User: The target is an RNHCP domain-containing protein from Bacteria candidate phyla.

Target sequence: MSFKVINEEFTCEWCGEINPPSKGTCRNHCRKCLCSKHVDEKFPGDRESSCFGKLEAVGAQTHPKHEIVIIHKCQKCGKQIQNKKSEDDNLDEILRIMKSVAERL

Starting nanobody, numbered sequentially: EVQLVESGGGLVQPGGSLRLSCAASGRTFSIDAMGWFRQAPGQEREFVALILTGLEPGDYSDSAKGRFTISRDNAKNTVYLQMNSLKPEDTGVYFCAALVQSPDPYAYWGQGTQVTVSS

Expert: All structures and binding changes here come from computational assessment of predicted interfaces, not from measurement.

User: The first round is A107L in the binder's CDR3, where alanine contacts target L105. What happens?

Expert: The change is predicted to improve binding and joins the running best. Leucine keeps target L105 and adds A102, while binder F47 gains target E103. The longer side chain probably covers this hydrophobic patch more fully.

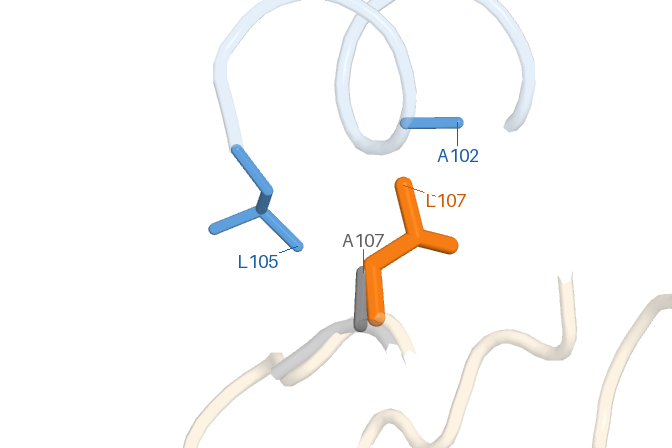
A107L, with the old side chain in gray, the new in orange, and target A102 and L105 in blue. Here and below, any dashes link polar atoms that lie close in one sampled model; the discussion ignores those that don't recur across predictions.

User: What about G58A in CDR2, where glycine grazes target L95?

Expert: It ranks about level, so the running best stands. Alanine also only grazes target L95. Binder P57 gains target L91 while binder D59 loses target L95, perhaps an even trade.

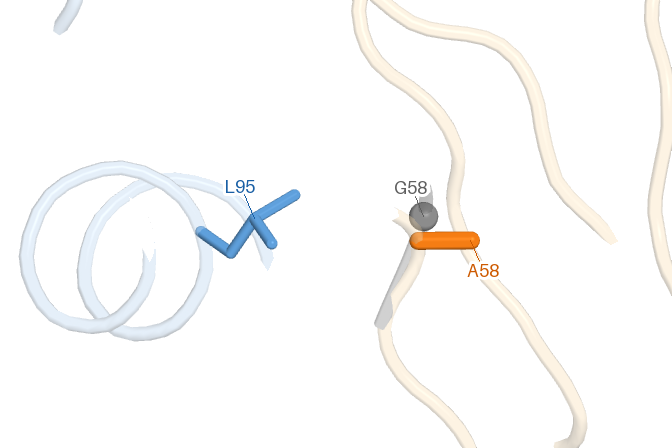
G58A beside target L95.

User: CDR3's S102 brushes target Q61. How does S102D fare?

Expert: It is predicted to be tolerated, without gain, and is not kept. Aspartate stays marginal. The backbone of binder Q101 gains a hydrogen bond to target Q61, and binder L55 loses target L91. The charge may simply remain in solvent.

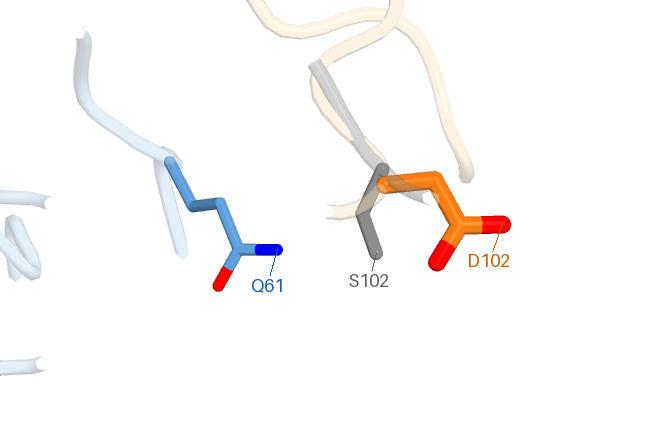
S102D near target Q61.

User: And L52I? This CDR2 leucine rests against target L95 and M98.

Expert: Predicted binding is about the same, and leucine stays. Isoleucine holds both partners and adds target I94, so this helical surface seems to accept either shape. Binder Q101 trades contact with target Q61 for a hydrogen bond to the backbone of target A60.

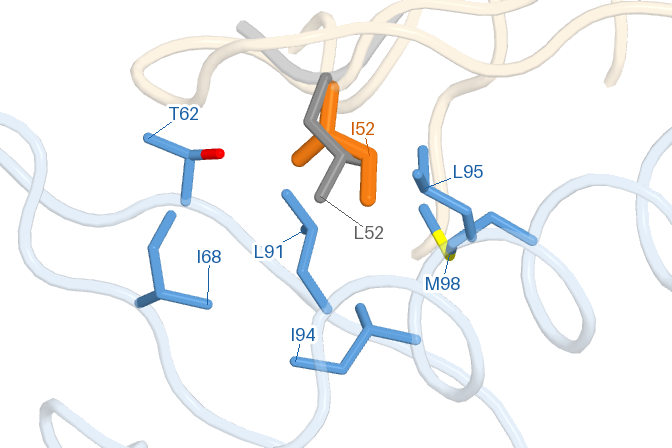
L52I among target I94, L95 and M98.

User: Next door, binder T53 lies against target T62. What does T53I do?

Expert: It comes out even in the prediction and is set aside. Isoleucine still meets target T62, suggesting that the binder's hydroxyl is dispensable, though binder L55 loses target L91.

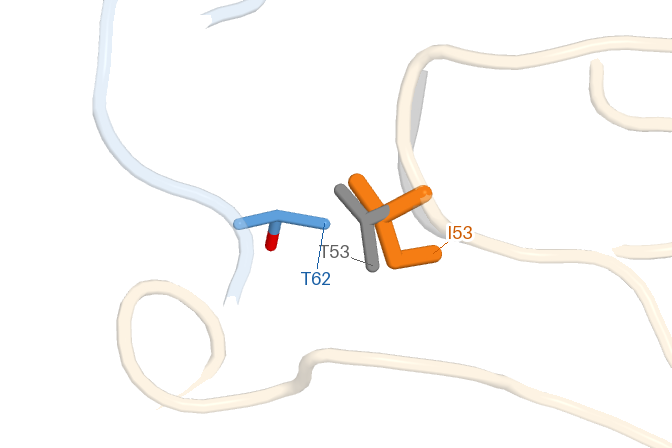
T53I next to target T62.

User: This round combines D32I, P57A, D59P and L99I. CDR1's D32 contacts target Q61 and hydrogen-bonds to the T62 backbone. In CDR2, P57 skims target L91 and L95, and D59 meets L95. CDR3's L99 sits against target M98 and V101.

Expert: The combination ranks far lower and is dropped. Binder I32 keeps target Q61 without the hydrogen bond, binder A57 has no stable partner, binder P59 adds target K99, and binder I99 shifts to target A102. Binder L50, L52 and L55 lose target K99, L95 and L91, respectively. The missing bond or a proline-distorted CDR2 could be responsible, but no change is isolated.

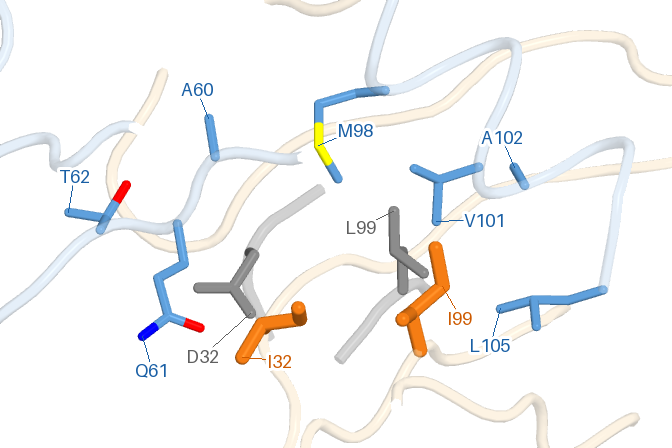
D32I and L99I with target Q61, T62, M98, V101 and A102.

User: What of I31T in CDR1, where isoleucine hardly reaches target T62?

Expert: This is predicted to impair binding, so isoleucine remains. Threonine contacts target T62, their backbones hydrogen-bond, and binder L52 gains target A60, Q61 and I68. However, binder D32 loses its hold on target Q61 and T62, and binder L50 loses target K99. The rearrangement apparently costs more than it returns.

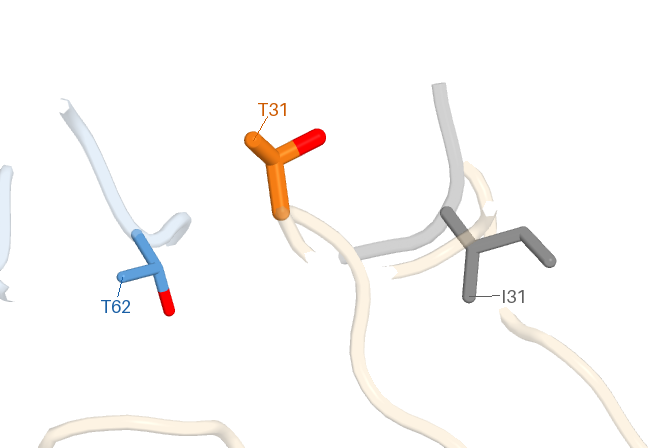
I31T by target T62, with the old binder overlaid on the new pose.

User: CDR3's P105 leans on target L105. How about P105N?

Expert: It comes out behind in the prediction and is discarded. Asparagine touches target V101 and L105, and binder Q101 hydrogen-bonds to the target's A60 backbone, but binder L99 loses target M98. Proline's rigidity may help position the loop.

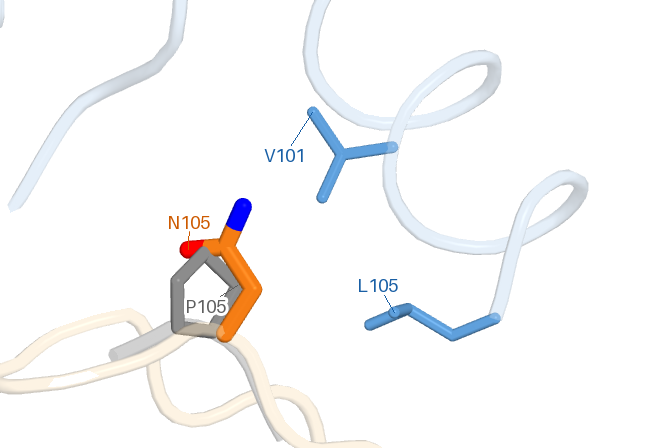
P105N with target V101 and L105.

User: L55R replaces a CDR2 leucine touching target I68 and L91. What follows?

Expert: The ranking hardly moves, leaving leucine in place. Arginine keeps target I68, loses L91 and hydrogen-bonds to the H66 backbone. That bond may offset the lost packing and repulsion from nearby target K85.

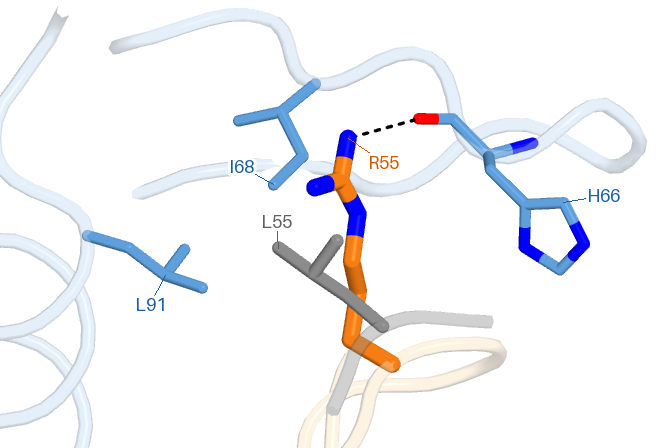
L55R among target H66, I68 and L91.

User: Now CDR2 takes L50V, L52F, T53V and D59E together. L50 contacts target M98 and K99, L52 target L95 and M98, T53 target T62, and D59 target L95.

Expert: The set is predicted to be severely damaging and is not kept. The binder cannot be placed reliably, so there are no contacts to explain the result. Shrinking one leucine while enlarging another might spoil the fit against the helix, but any of the changes could contribute.

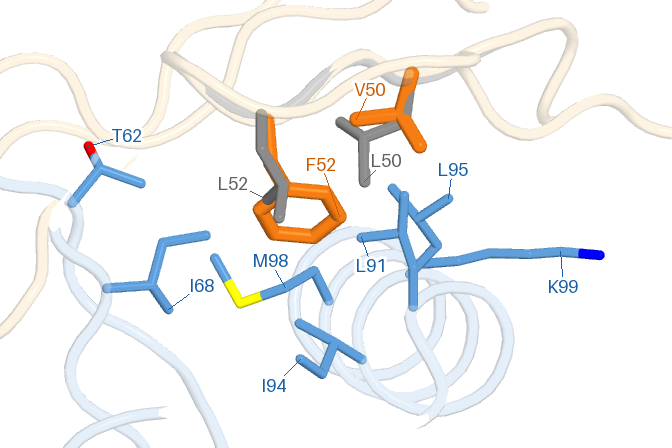
L52F and L50V overlaid on the earlier design's pose, near target L95, M98 and K99.

User: CDR3's Q101 touches target A60, Q61, I71 and M98. What does Q101F bring?

Expert: It ranks higher and becomes the running best. Phenylalanine lies against target G59, Q61, I71, M98 and V101, and its backbone hydrogen-bonds to Q61. A nonpolar ring probably suits this largely hydrophobic site between strands and helix better than an amide does.

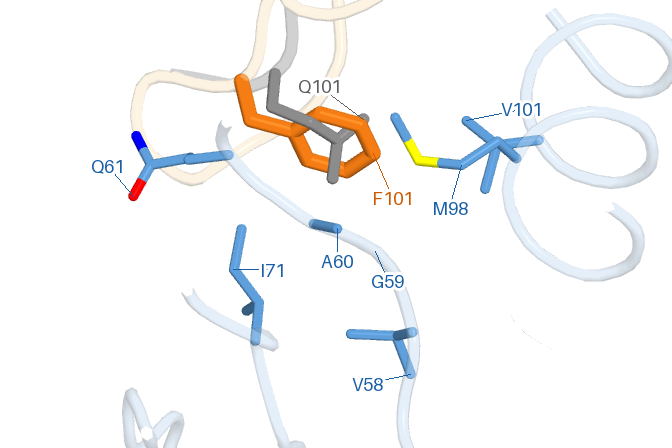
Q101F amid target G59, Q61, I71, M98 and V101.

User: Consider T53I, G58A, F101M and P103G together. Binder F101 has the contacts just described, T53 meets target T62, G58 lacks a stable partner, and P103 skims target I71, Q80 and Q82.

Expert: Together they are predicted to be neutral, and none is adopted. Methionine retains target Q61, I71, M98 and V101, but not G59 or the hydrogen bond. Binder I53 and A58 make only glancing contacts, G103 makes no lasting one, and P57 gains target L91. Methionine may be an adequate hydrophobic substitute, though opposing effects could be cancelling.

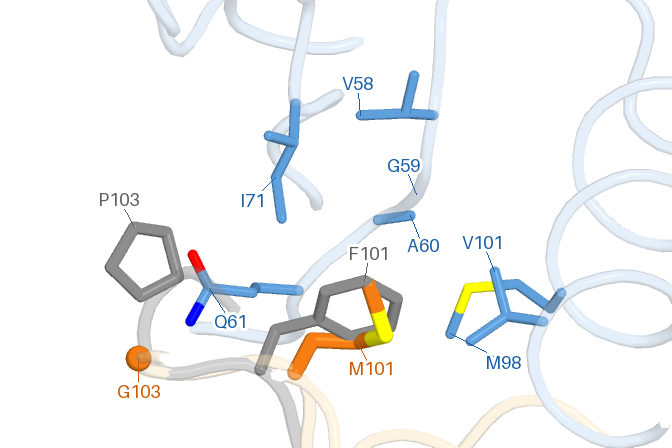
F101M and P103G with target Q61, I71, M98 and V101.

User: How about L50Y alone, where the binder's leucine meets target M98 and K99?

Expert: It falls far behind in the prediction, so leucine stays. Tyrosine keeps both partners and binder F101 gains target V58, but framework F37 and F47 lose target A102 and E103, respectively. Binder D32 also loses a hydrogen bond to target T62. The bulky ring plausibly pushes the framework off the helix.

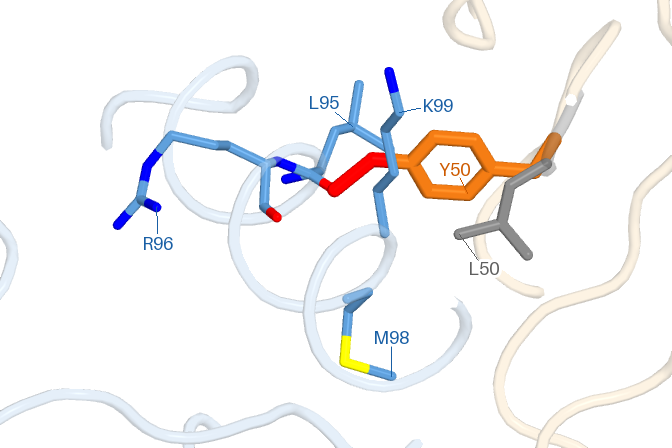
L50Y beside target L95, R96, M98 and K99.

User: Next come F29S, F101G, S102G and L107M. CDR1's F29 has no regular partner, F101 occupies the site around target I71 and M98, S102 brushes target Q61, and L107 covers target A102 and L105.

Expert: This variant ranks lower, and the running best holds. Binder S29 stays unengaged, M107 keeps leucine's partners, and both glycines only skim the target's strands. Losing the ring is a likely cause, although extra loop flexibility or the other changes may matter.

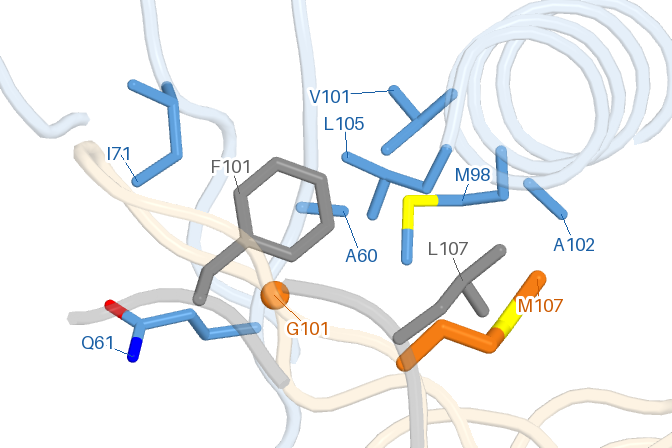
F101G and L107M with target Q61, I71, M98, A102 and L105.

User: Back at binder I31, in faint contact with target T62, what does I31V do?

Expert: It makes little predicted difference and is not carried forward. Valine's contact is equally faint. Unlike the similarly sized threonine, it is nonpolar, which may preserve the loop's arrangement.

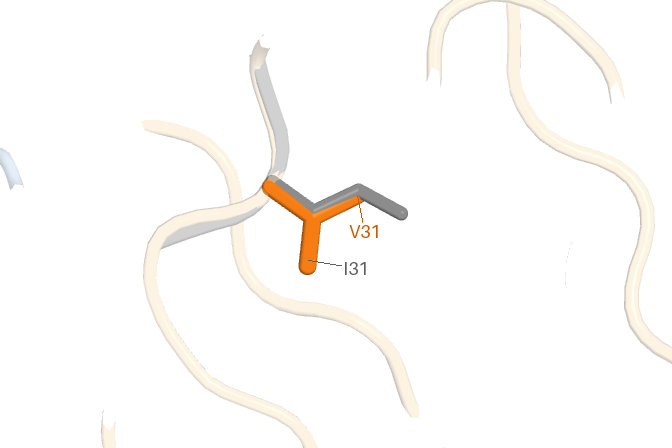
I31V, with no target residue near enough to draw.

User: What about G58A, F101M, S102L and Y106S? Binder G58 has no firm contact, F101 meets target G59, Q61, I71, M98 and V101, S102 grazes target Q61, and CDR3's Y106 grazes target L105.

Expert: The combination is predicted to be advantageous, and all four enter the running best. Binder L102 settles against target Q61 and I71, while M101 keeps just target I71 and M98. Binder A58 and S106 are peripheral.

Binder F29 now contacts target K65, and its backbone hydrogen-bonds to target H66. Binder D32 swaps a side-chain hydrogen bond to target T62 for one from its backbone, while binder T53 and P105 lose packing against target T62 and V101, respectively. G58A and F101M appeared together earlier without gain, so leucine's added hydrophobic coverage is a plausible contributor, but nothing isolates it.

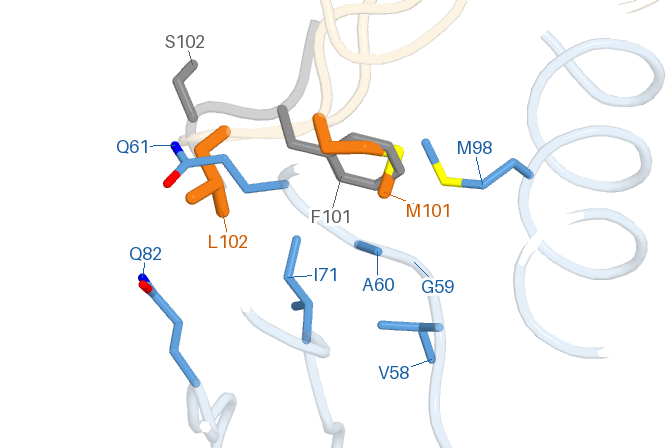
F101M and S102L near target Q61, I71 and M98.

User: Which design is best overall, and what does this target want?

Expert: The best carries G58A, Q101M, S102L, Y106S and A107L. It ranks far higher than the start, with a confidently predicted interface.

Final sequence: EVQLVESGGGLVQPGGSLRLSCAASGRTFSIDAMGWFRQAPGQEREFVALILTGLEPADYSDSAKGRFTISRDNAKNTVYLQMNSLKPEDTGVYFCAALVMLPDPSLYWGQGTQVTVSS

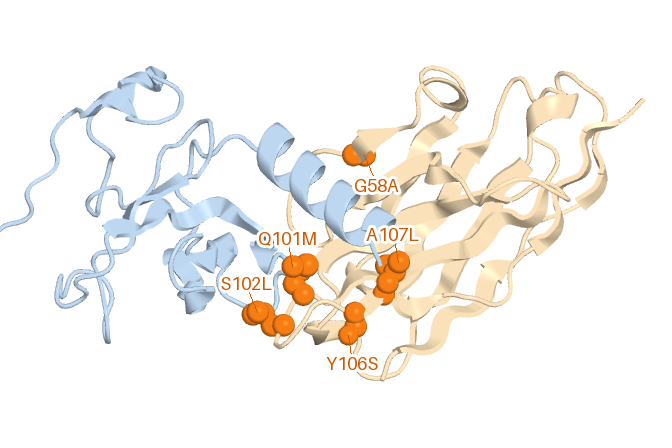
The final complex, with the target pale blue, the binder pale orange and side chains that differ from the start as orange spheres.

The predictions favor hydrophobic coverage of the target from L91 to L105, supplied by binder L50, L52, L55, P57, L99 and L107 alongside framework F37 and F47. They also favor a large nonpolar residue at binder 101, facing target I71 and M98: phenylalanine helps on its own, and methionine serves in the best combination, beside leucine at 102. Binder F29, D32, T53 and G54 add hydrogen bonds, mostly through their backbones, to the target loop at T62 and H66.

The binder changes I31V, L52I, T53I, L55R, G58A and S102D are each tolerated without predicted gain. The predictions argue against tyrosine at binder 50, threonine at 31 and asparagine in place of P105. Less certainly, since the evidence comes from combined changes, they discourage removing the side chain at 101, giving up D32's polar contacts, or reshaping L50 and L52 at once.